# Reading an antibody interface on a YCII-related protein, mutation by mutation

A tryptophan sits on one strand of our target, a bacterial YCII-related domain-containing protein, just after a glutamate and an arginine. Together with nearby loops and helices, this stretch forms the site that an antibody Fv is designed to recognize.

Target sequence: MNHYLLTYHLAPDYLERRPVHRAEHLTLAWEAAERGELLLGGAVEDPVDAALLLFAGEGPEAAEAFAKSDPYVKNGLVERWTVRRWNTVVGEIAANPVRP

Starting Fv: VH: EVQLLESGGGLVQPGGSLRLSCAASGFTFSDYSMSWVRQAPGKGLEWVSSIIAKRGSTNYADSVKGRFTISRDNSKNTLYLQMNSLRAEDTAVYYCARISNSPAVGPGALDVWGQGTTVTVSS VL: QAVLTQPASLSASPGASASLTCTLRSGDDIDHIIIYWYQQKPGSPPQYLLRYLSEDAKQQGSGVPSRFSGSKDASANAGILLISGLQSEDEADYYCMIMYHGRRVFGGGTKLTVL

Modelled complex:
């Protein structure tokens, strides 16, 4: 089981356009969470210019599929997205816990 | 009909200042983010600056940051570009452009352009 | 180093197809980025043509003929503007654009000649 970090780089007008798409986006996100794929998701602040979504899986496929179907991406609220493997080593949900 | 009309271009010396205006009509101006895009003679398009609807946050190309200021007056349906400390490389046609918010044509596109106004910076 | 590169010119015959490329040089994956296309005829402002993310997330500008379409070449990390059934009126400069770090970045443009 690995972790993959999906990063959304948000358009400057993300907050203004988000209300139109947010219900559909959150529905897809909570469905992914119910499948055990999405562990955490949220936007950073000050400024709101990125969102981070932590996925669990054998590979990046669930994160990639989520981004490709996301109305935030399709409608340009997200300028670009990336998926990177994240070797999480600290925290209760860490994929590879490392103790001192 | 949706229209954008730029004005305020002209000849100015290096180090000088100029203010461009863009009069908008045929749409609810305050609902749209707006951009300035310029084109030097015989060259390609270069994005200059944008201002976001509602909050009015602004962003600038590195080449103009600190010298140019984008602003808007929603009561006059007008977009502005204040250009200070002008340089020869600022010589261009300056276009006003509307940023689409339409799902049909695609949000984020520069879907309506003005005819442009020419700025010449020359000794 | 330009973020987007386009060939300076391309020629094609009337009735044929032209494939205009826009290569992303930033190290990012073009498949994860919306690409926008604009046409500019001499003496006129640019006009928006279309945007393309994927086959299920693409939009055409108002009044733009369906013979203009977008796609991507993942192996070249490039956006593609396809113009089929070329007409003499399609002779123009074509620019690609992306949103990048909150900015709009244009390619250098391709002059299409139809003859």
């Amino acid at each position: 089981m690995n972790h993959y970090l999906l990063t959304y780089h948000l358009a400057p007008d993300y907050l203004e356009r988000r209300p139109v798409h947010r219900a559909e986006h959150l529905t897809l996100a909570w469905e992914a969470a119910e499948r055990g794929e999405l562990l955490l998701g949220g936007a950073v602040e000050d400024p709101v210019d990125a969102a981070l979504l932590l996925f669990a899986g054998e590979g990046p496929e669930a994160a990639e599929a989520f981004a490709k179907s996301d109305p935030y991406v399709k409608n340009g609220l997200v300028e670009r997205w990336t998926v990177r493997r994240w070797n999480t080593v600290v925290g209760e949900i860490a994929a590879n816990p490392v103790r001192p | 009909e949706v229209q954008l009309l730029e004005s305020g271009g002209g000849l100015v010396q290096p180090g000088g200042s100029l203010r461009l205006s863009c009069a908008a009509s045929g749409f609810t101006f305050s609902d749209y983010s707006m951009s300035w895009v310029r084109q030097a003679p015989g060259k390609g398009l270069e994005w200059v600056s944008s201002i976001i609807a509602k909050r009015g946050s602004t962003n600038y190309a590195d080449s103009v940051k600190g010298r140019f200021t984008i602003s808007r007056d929603n009561s006059k349906n007008t977009l502005y570009l204040q250009m200070n400390s002008l340089r020869a490389e600022d010589t261009a046609v300056y276009y006003c452009a509307r940023i689409s918010n339409s799902p049909a044509v695609g949000p984020g596109a520069l879907d309506v352009w003005g005819q442009g106004t020419t700025v010449t910076v020359s000794s | 180093q330009a973020v987007l590169t386009q060939p300076a010119s391309l020629s094609a015959s009337p009735g044929a197809s032209a494939s205009l490329t826009c290569t992303l040089r930033s190290g990012d994956d073009i498949d994860h980025i919306i690409i926008y296309w604009y046409q500019q005829k001499p003496g006129s402002p640019p006009q928006y043509l279309l945007r393309y993310l994927s086959e299920d997330a693409k939009q055409q500008g108002s009044g733009v003929p369906s013979r203009f379409s977008g796609s991507k070449d993942a192996s070249a990390n490039a956006g593609i503007l396809l113009i089929s059934g070329l007409q003499s009126e399609d002779e123009a400069d074509y620019y690609c654009m992306i949103m990048y770090h909150g900015r709009r970045v244009f390619g250098g443009g391709t002059k299409l000649t139809v003859l």

Every structure and binding outcome here comes from computational prediction, with nothing measured. Binder residues are marked heavy or light, and all others belong to the target. Numbering runs sequentially along each chain and follows no antibody scheme.

In the starting model, heavy CDR-H2 meets target P12, D13 and E16, while the light chain covers V73 to N75 and E79 to W81. Each candidate is built on the baseline, the best design so far, and compared with it.

## Light I33Y

Is the Fv predicted to bind better with light I33Y?

Result: No, worse. In CDR-L1, light I33 rests against target R80. With tyrosine, the Fv cannot be placed reliably, perhaps because the larger ring does not fit beside the arginine.

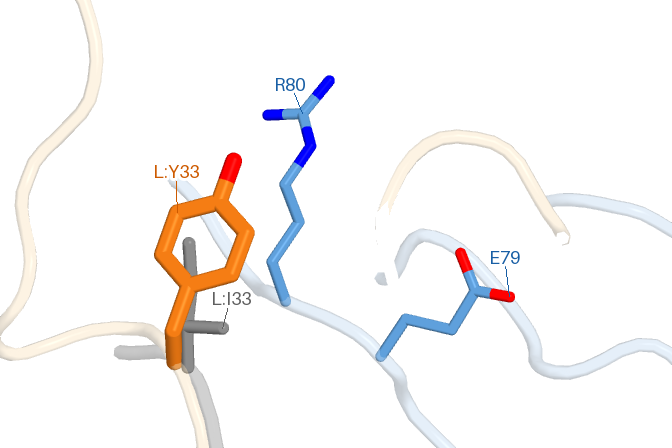
Light I33Y near target E79 and R80, with the old side chain in gray, the new one in orange and target residues in blue. Dashes in these pictures mark polar contacts in a single prediction; the text follows the consensus of the predictions, so the two can differ.

## Light H101D

If light H101D is made, does predicted binding suffer?

Result: No, it actually improves. Light H101, in CDR-L3, hydrogen-bonds through its backbone to target E79. Aspartate keeps that bond and adds a salt bridge to R80. The charge pair probably outweighs a lost contact between light M99 and target P12. Light H101D joins the baseline.

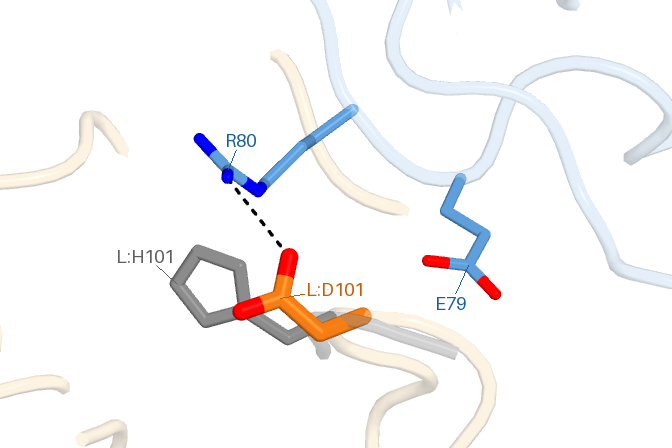
Light H101D with target E79 and R80.

## Light H32W/D101W

Is light H32W/D101W a worse predicted binder than the baseline?

Result: Yes, far worse. In the baseline, light H32 lies against target W81 and hydrogen-bonds to its backbone, while light D101 pairs with R80. The double mutant yields no trustworthy complex. Added bulk or lost charge could be responsible, and neither mutation can be singled out.

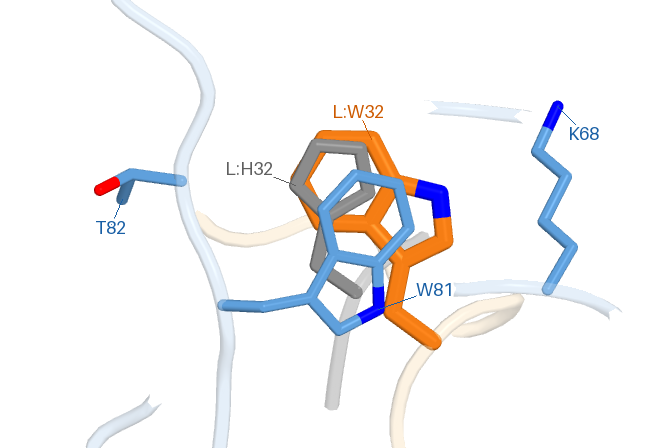
Light H32W with target K68, W81 and T82.

## Light H32L/D101Q

Does modelled binding get better with light H32L/D101Q?

Result: No, it gets much worse. Again the binding arrangement is uncertain. Leucine cannot make histidine's side-chain hydrogen bond to target W81, and glutamine has no charge to offer R80. These replacements are modest in size, which suggests that polar chemistry matters at one or both positions.

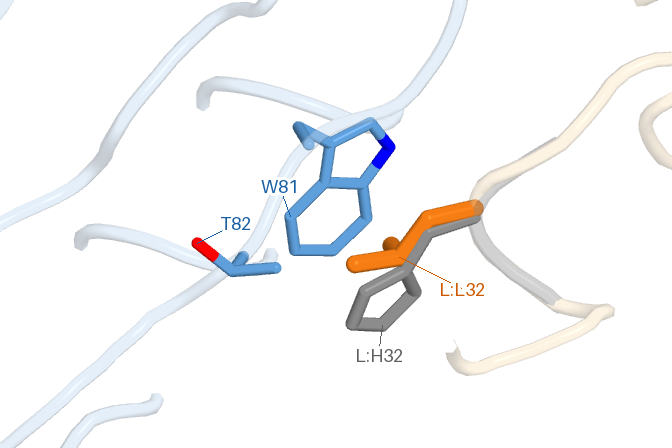
Light H32L, overlaid on the earlier design's pose, near target W81 and T82.

## Heavy N59Y

Would heavy N59Y hurt predicted binding?

Result: No, it holds steady. Heavy N59 only grazes target P12, whereas tyrosine settles against it. Light M99 also regains contact with P12, but heavy I52 loses its contact with E16. The changes may simply cancel, and the baseline keeps asparagine.

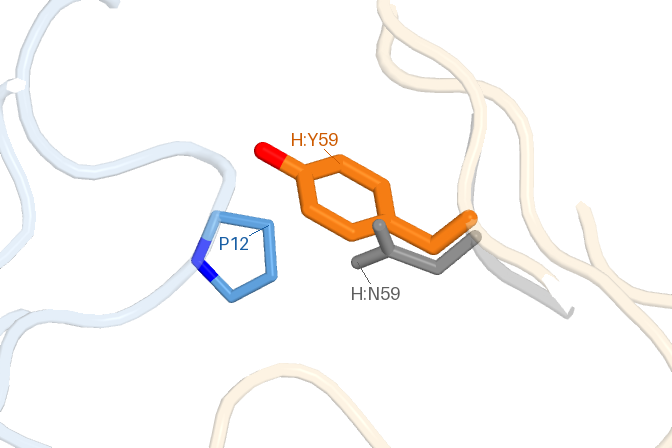
Heavy N59Y beside target P12.

## Light D28S

Is the light D28S candidate expected to bind worse than the baseline?

Result: Yes, by a wide margin. Light D28, in CDR-L1, sits against target R80 and forms a salt bridge with it. Serine is shorter and neutral, and no dependable placement emerges. The acid at light 101 apparently cannot cover for this one.

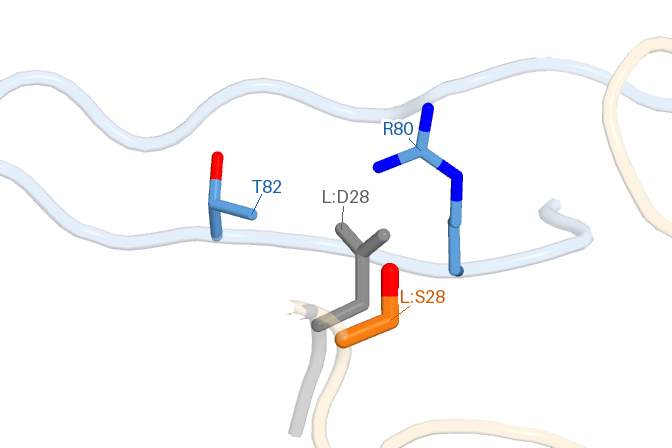
Light D28S with target R80 and T82.

## Light I34H

Is the Fv predicted to bind better with light I34H?

Result: Yes, far better. Light I34, in CDR-L1, only skims target V73, K74, G76 and E79. Histidine hydrogen-bonds to the backbones of V73 and V78 and presses against E79. Heavy P107, in CDR-H3, also gains contact with target N75.

The likely explanation is that histidine's ring nitrogens satisfy backbone groups to which a hydrocarbon side chain cannot bond. Light I34H is carried forward.

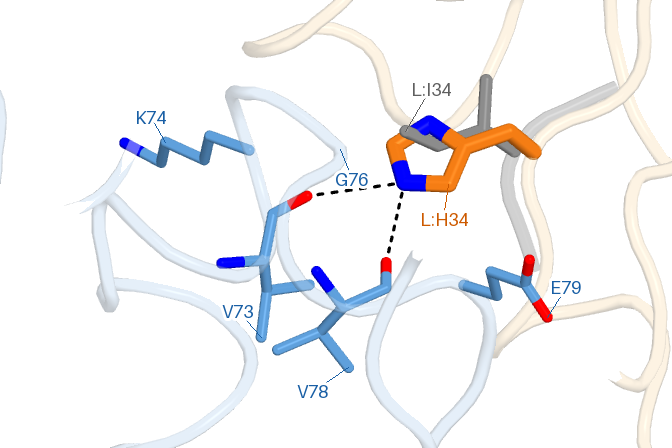
Light I34H among target V73, K74, G76, V78 and E79.

## Light D28F

If light D28F is made, does computed binding suffer?

Result: Yes, severely. Aspartate's salt bridge to target R80 disappears, and phenylalanine hardly reaches the arginine. Light D101 loses its own bridge to R80 too, so light D28 may help hold the arginine in position. With both a small and a large neutral replacement faring badly, charge looks like the requirement.

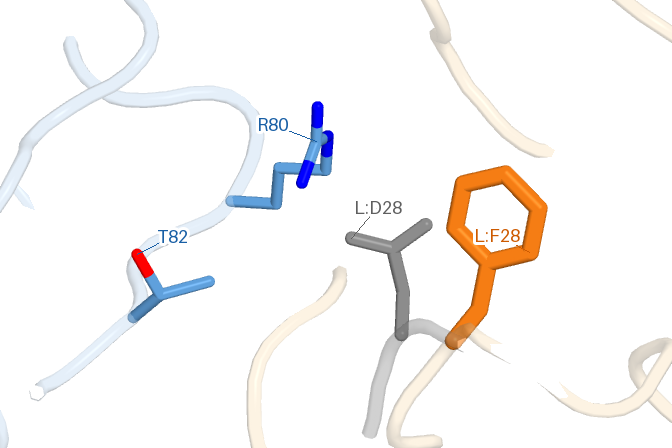
Light D28F with target R80 and T82.

## Light D101W/G102F

Is light D101W/G102F a worse predicted binder than the baseline?

Result: Yes, worse. Both positions keep their backbone hydrogen bonds to target E79. Light W101 leans on H9 and R80, light F102 reaches A11, P12 and D49, and light H32 adds a backbone-to-backbone bond with W81.

However, the salt bridge from light 101 to target R80 is gone. The extra packing may not repay that loss, though the two mutations cannot be separated here. Neither is kept.

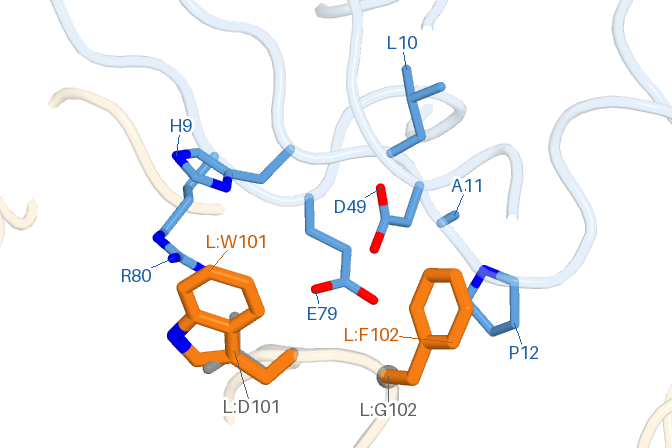
Light D101W/G102F with target H9, L10, A11, P12, D49, E79 and R80.

## Heavy I52M/light H32E

Does modelled binding improve with heavy I52M/light H32E?

Result: No, it is far worse. Methionine covers target P12 and D13 as isoleucine does. Light E32 still lies against W81, but a backbone-to-backbone bond replaces histidine's side-chain bond.

CDR-H2 contacts shift as well. Heavy R55 loses its salt bridge to target E16 and its bond to the P12 backbone. It now touches L15, and both it and heavy K54 bond to E16 through their backbones. Either mutation could account for the drop.

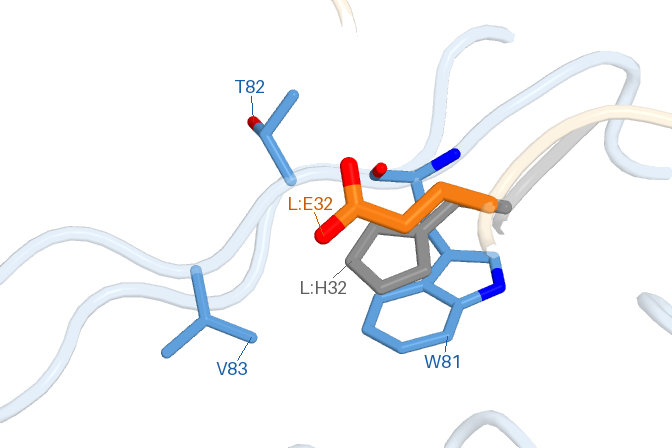
Light H32E with target W81, T82 and V83.

## Light H32L

Would predicted binding suffer with light H32L alone?

Result: Yes, greatly. Leucine preserves the packing against target W81 but loses the hydrogen bond to its backbone. Nearby, light H34 loses its bond to V78 and its contact with E79. This single mutation suggests that light H32 both anchors the loop and helps position its neighbor.

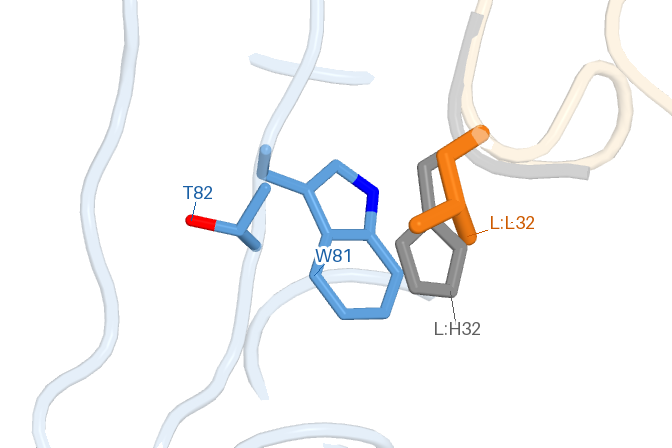
Light H32L with target W81 and T82.

## Heavy I52Y/light G102R

Is heavy I52Y/light G102R expected to bind worse than the baseline?

Result: No, it is better. Heavy Y52 covers the same target residues as isoleucine, P12 and D13. Light G102 offers only a backbone bond to E79. Arginine keeps it, hydrogen-bonds to the backbones of L10, A11 and V48, and lies along P12 and D49.

Meanwhile, heavy K54 gains a backbone bond to target E16. Heavy R55 trades its P12 bond and its E16 contacts, salt bridge included, for packing against L15.

Arginine's long reach and hydrogen-bond donors plausibly suit the exposed backbone, but the credit belongs to the pair. Both mutations enter the baseline.

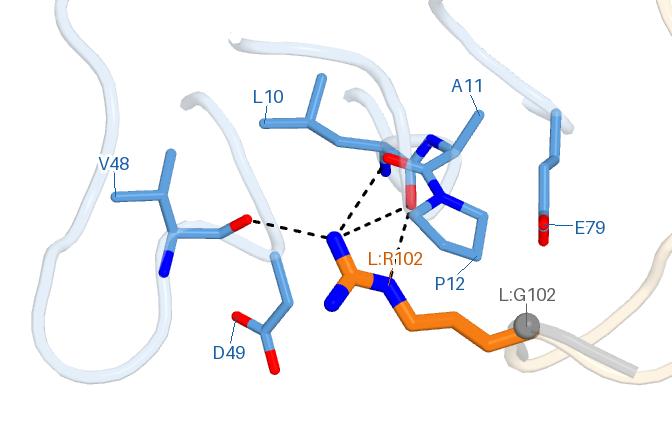
Light G102R with target L10, A11, P12, V48, D49 and E79.

## Heavy K54Y

Is the Fv predicted to bind better with heavy K54Y?

Result: No, worse. Tyrosine retains lysine's packing and backbone bond with target E16 and adds contact with L15. But heavy R55 loses L15, and light D101 loses its backbone bond to E79. Those losses, or the removal of a positive charge near E16, may explain the decline.

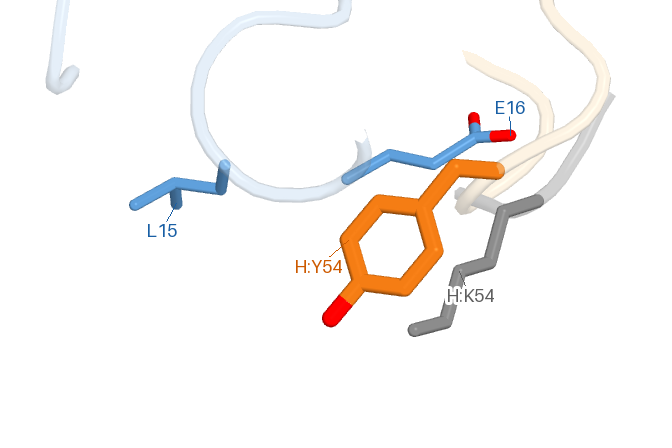
Heavy K54Y with target L15 and E16.

## Light H34Y

If light H34Y is made, does modelled binding suffer?

Result: Yes, it does. Histidine's bonds to target V73 and V78 and its contact with E79 give way to a bond to the K74 backbone and packing against K74 and G76. Light R51 loses its own bond to K74, while light M99 picks up P12. Tyrosine may be too long to reach the backbone groups that histidine serves.

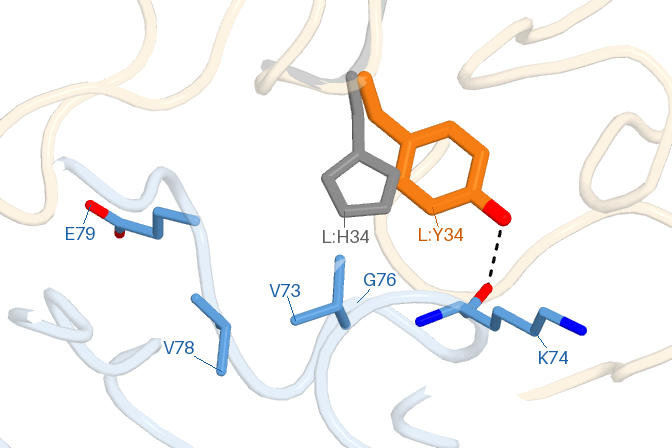
Light H34Y among target V73, K74, G76, V78 and E79.

## Heavy A53H

Is heavy A53H a worse predicted binder than the baseline?

Result: No, they are comparable. Alanine just brushes target E16, and histidine finds no consistent partner. Heavy R55 gains contact with E16 as heavy K54 loses its backbone bond there. The position seems peripheral, and the baseline is unchanged.

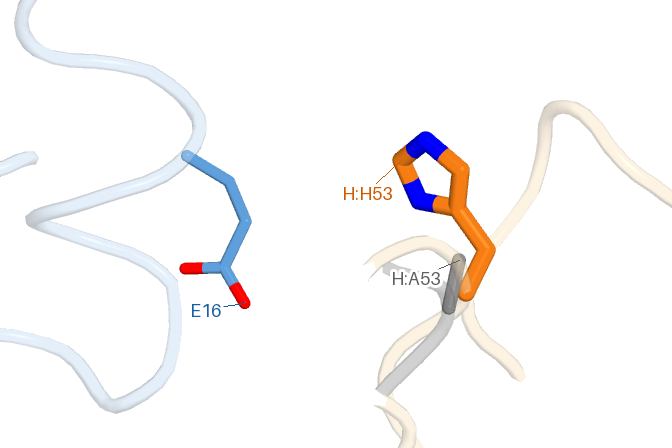
Heavy A53H near target E16.

## Heavy I52Y with light I34H/H101D/G102R

The best design overall combines these mutations. It has a confidently modelled interface and is predicted to bind far better than the starting Fv.

Final Fv: VH: EVQLLESGGGLVQPGGSLRLSCAASGFTFSDYSMSWVRQAPGKGLEWVSSIYAKRGSTNYADSVKGRFTISRDNSKNTLYLQMNSLRAEDTAVYYCARISNSPAVGPGALDVWGQGTTVTVSS VL: QAVLTQPASLSASPGASASLTCTLRSGDDIDHIHIYWYQQKPGSPPQYLLRYLSEDAKQQGSGVPSRFSGSKDASANAGILLISGLQSEDEADYYCMIMYDRRRVFGGGTKLTVL

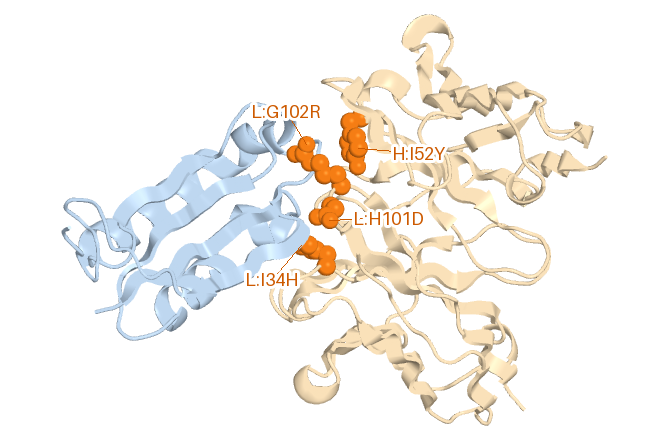
The whole final complex, with the target in pale blue, the binder in pale orange and side chains that differ from the start as orange spheres.

## What this target wants

The predictions favor a light chain that meets target R80 with negative charge, supplied by aspartates at light 28 and 101. They also favor side chains that hydrogen-bond to the target's backbone: histidine at light 32 for W81, and histidine at light 34 for V73 and V78. Around target P12, arginine at light 102 and tyrosine at heavy 52 are favored as a pair.

The models argue against neutral residues at light 28, leucine at light 32, and paired aromatics at light 101 and 102. Tyrosine is also disfavored in place of light I33, light H34 or heavy K54, while the mutations tried at heavy 53 and 59 make little difference. On this surface, predicted binding tends to reward well-placed charges and hydrogen bonds more than added bulk.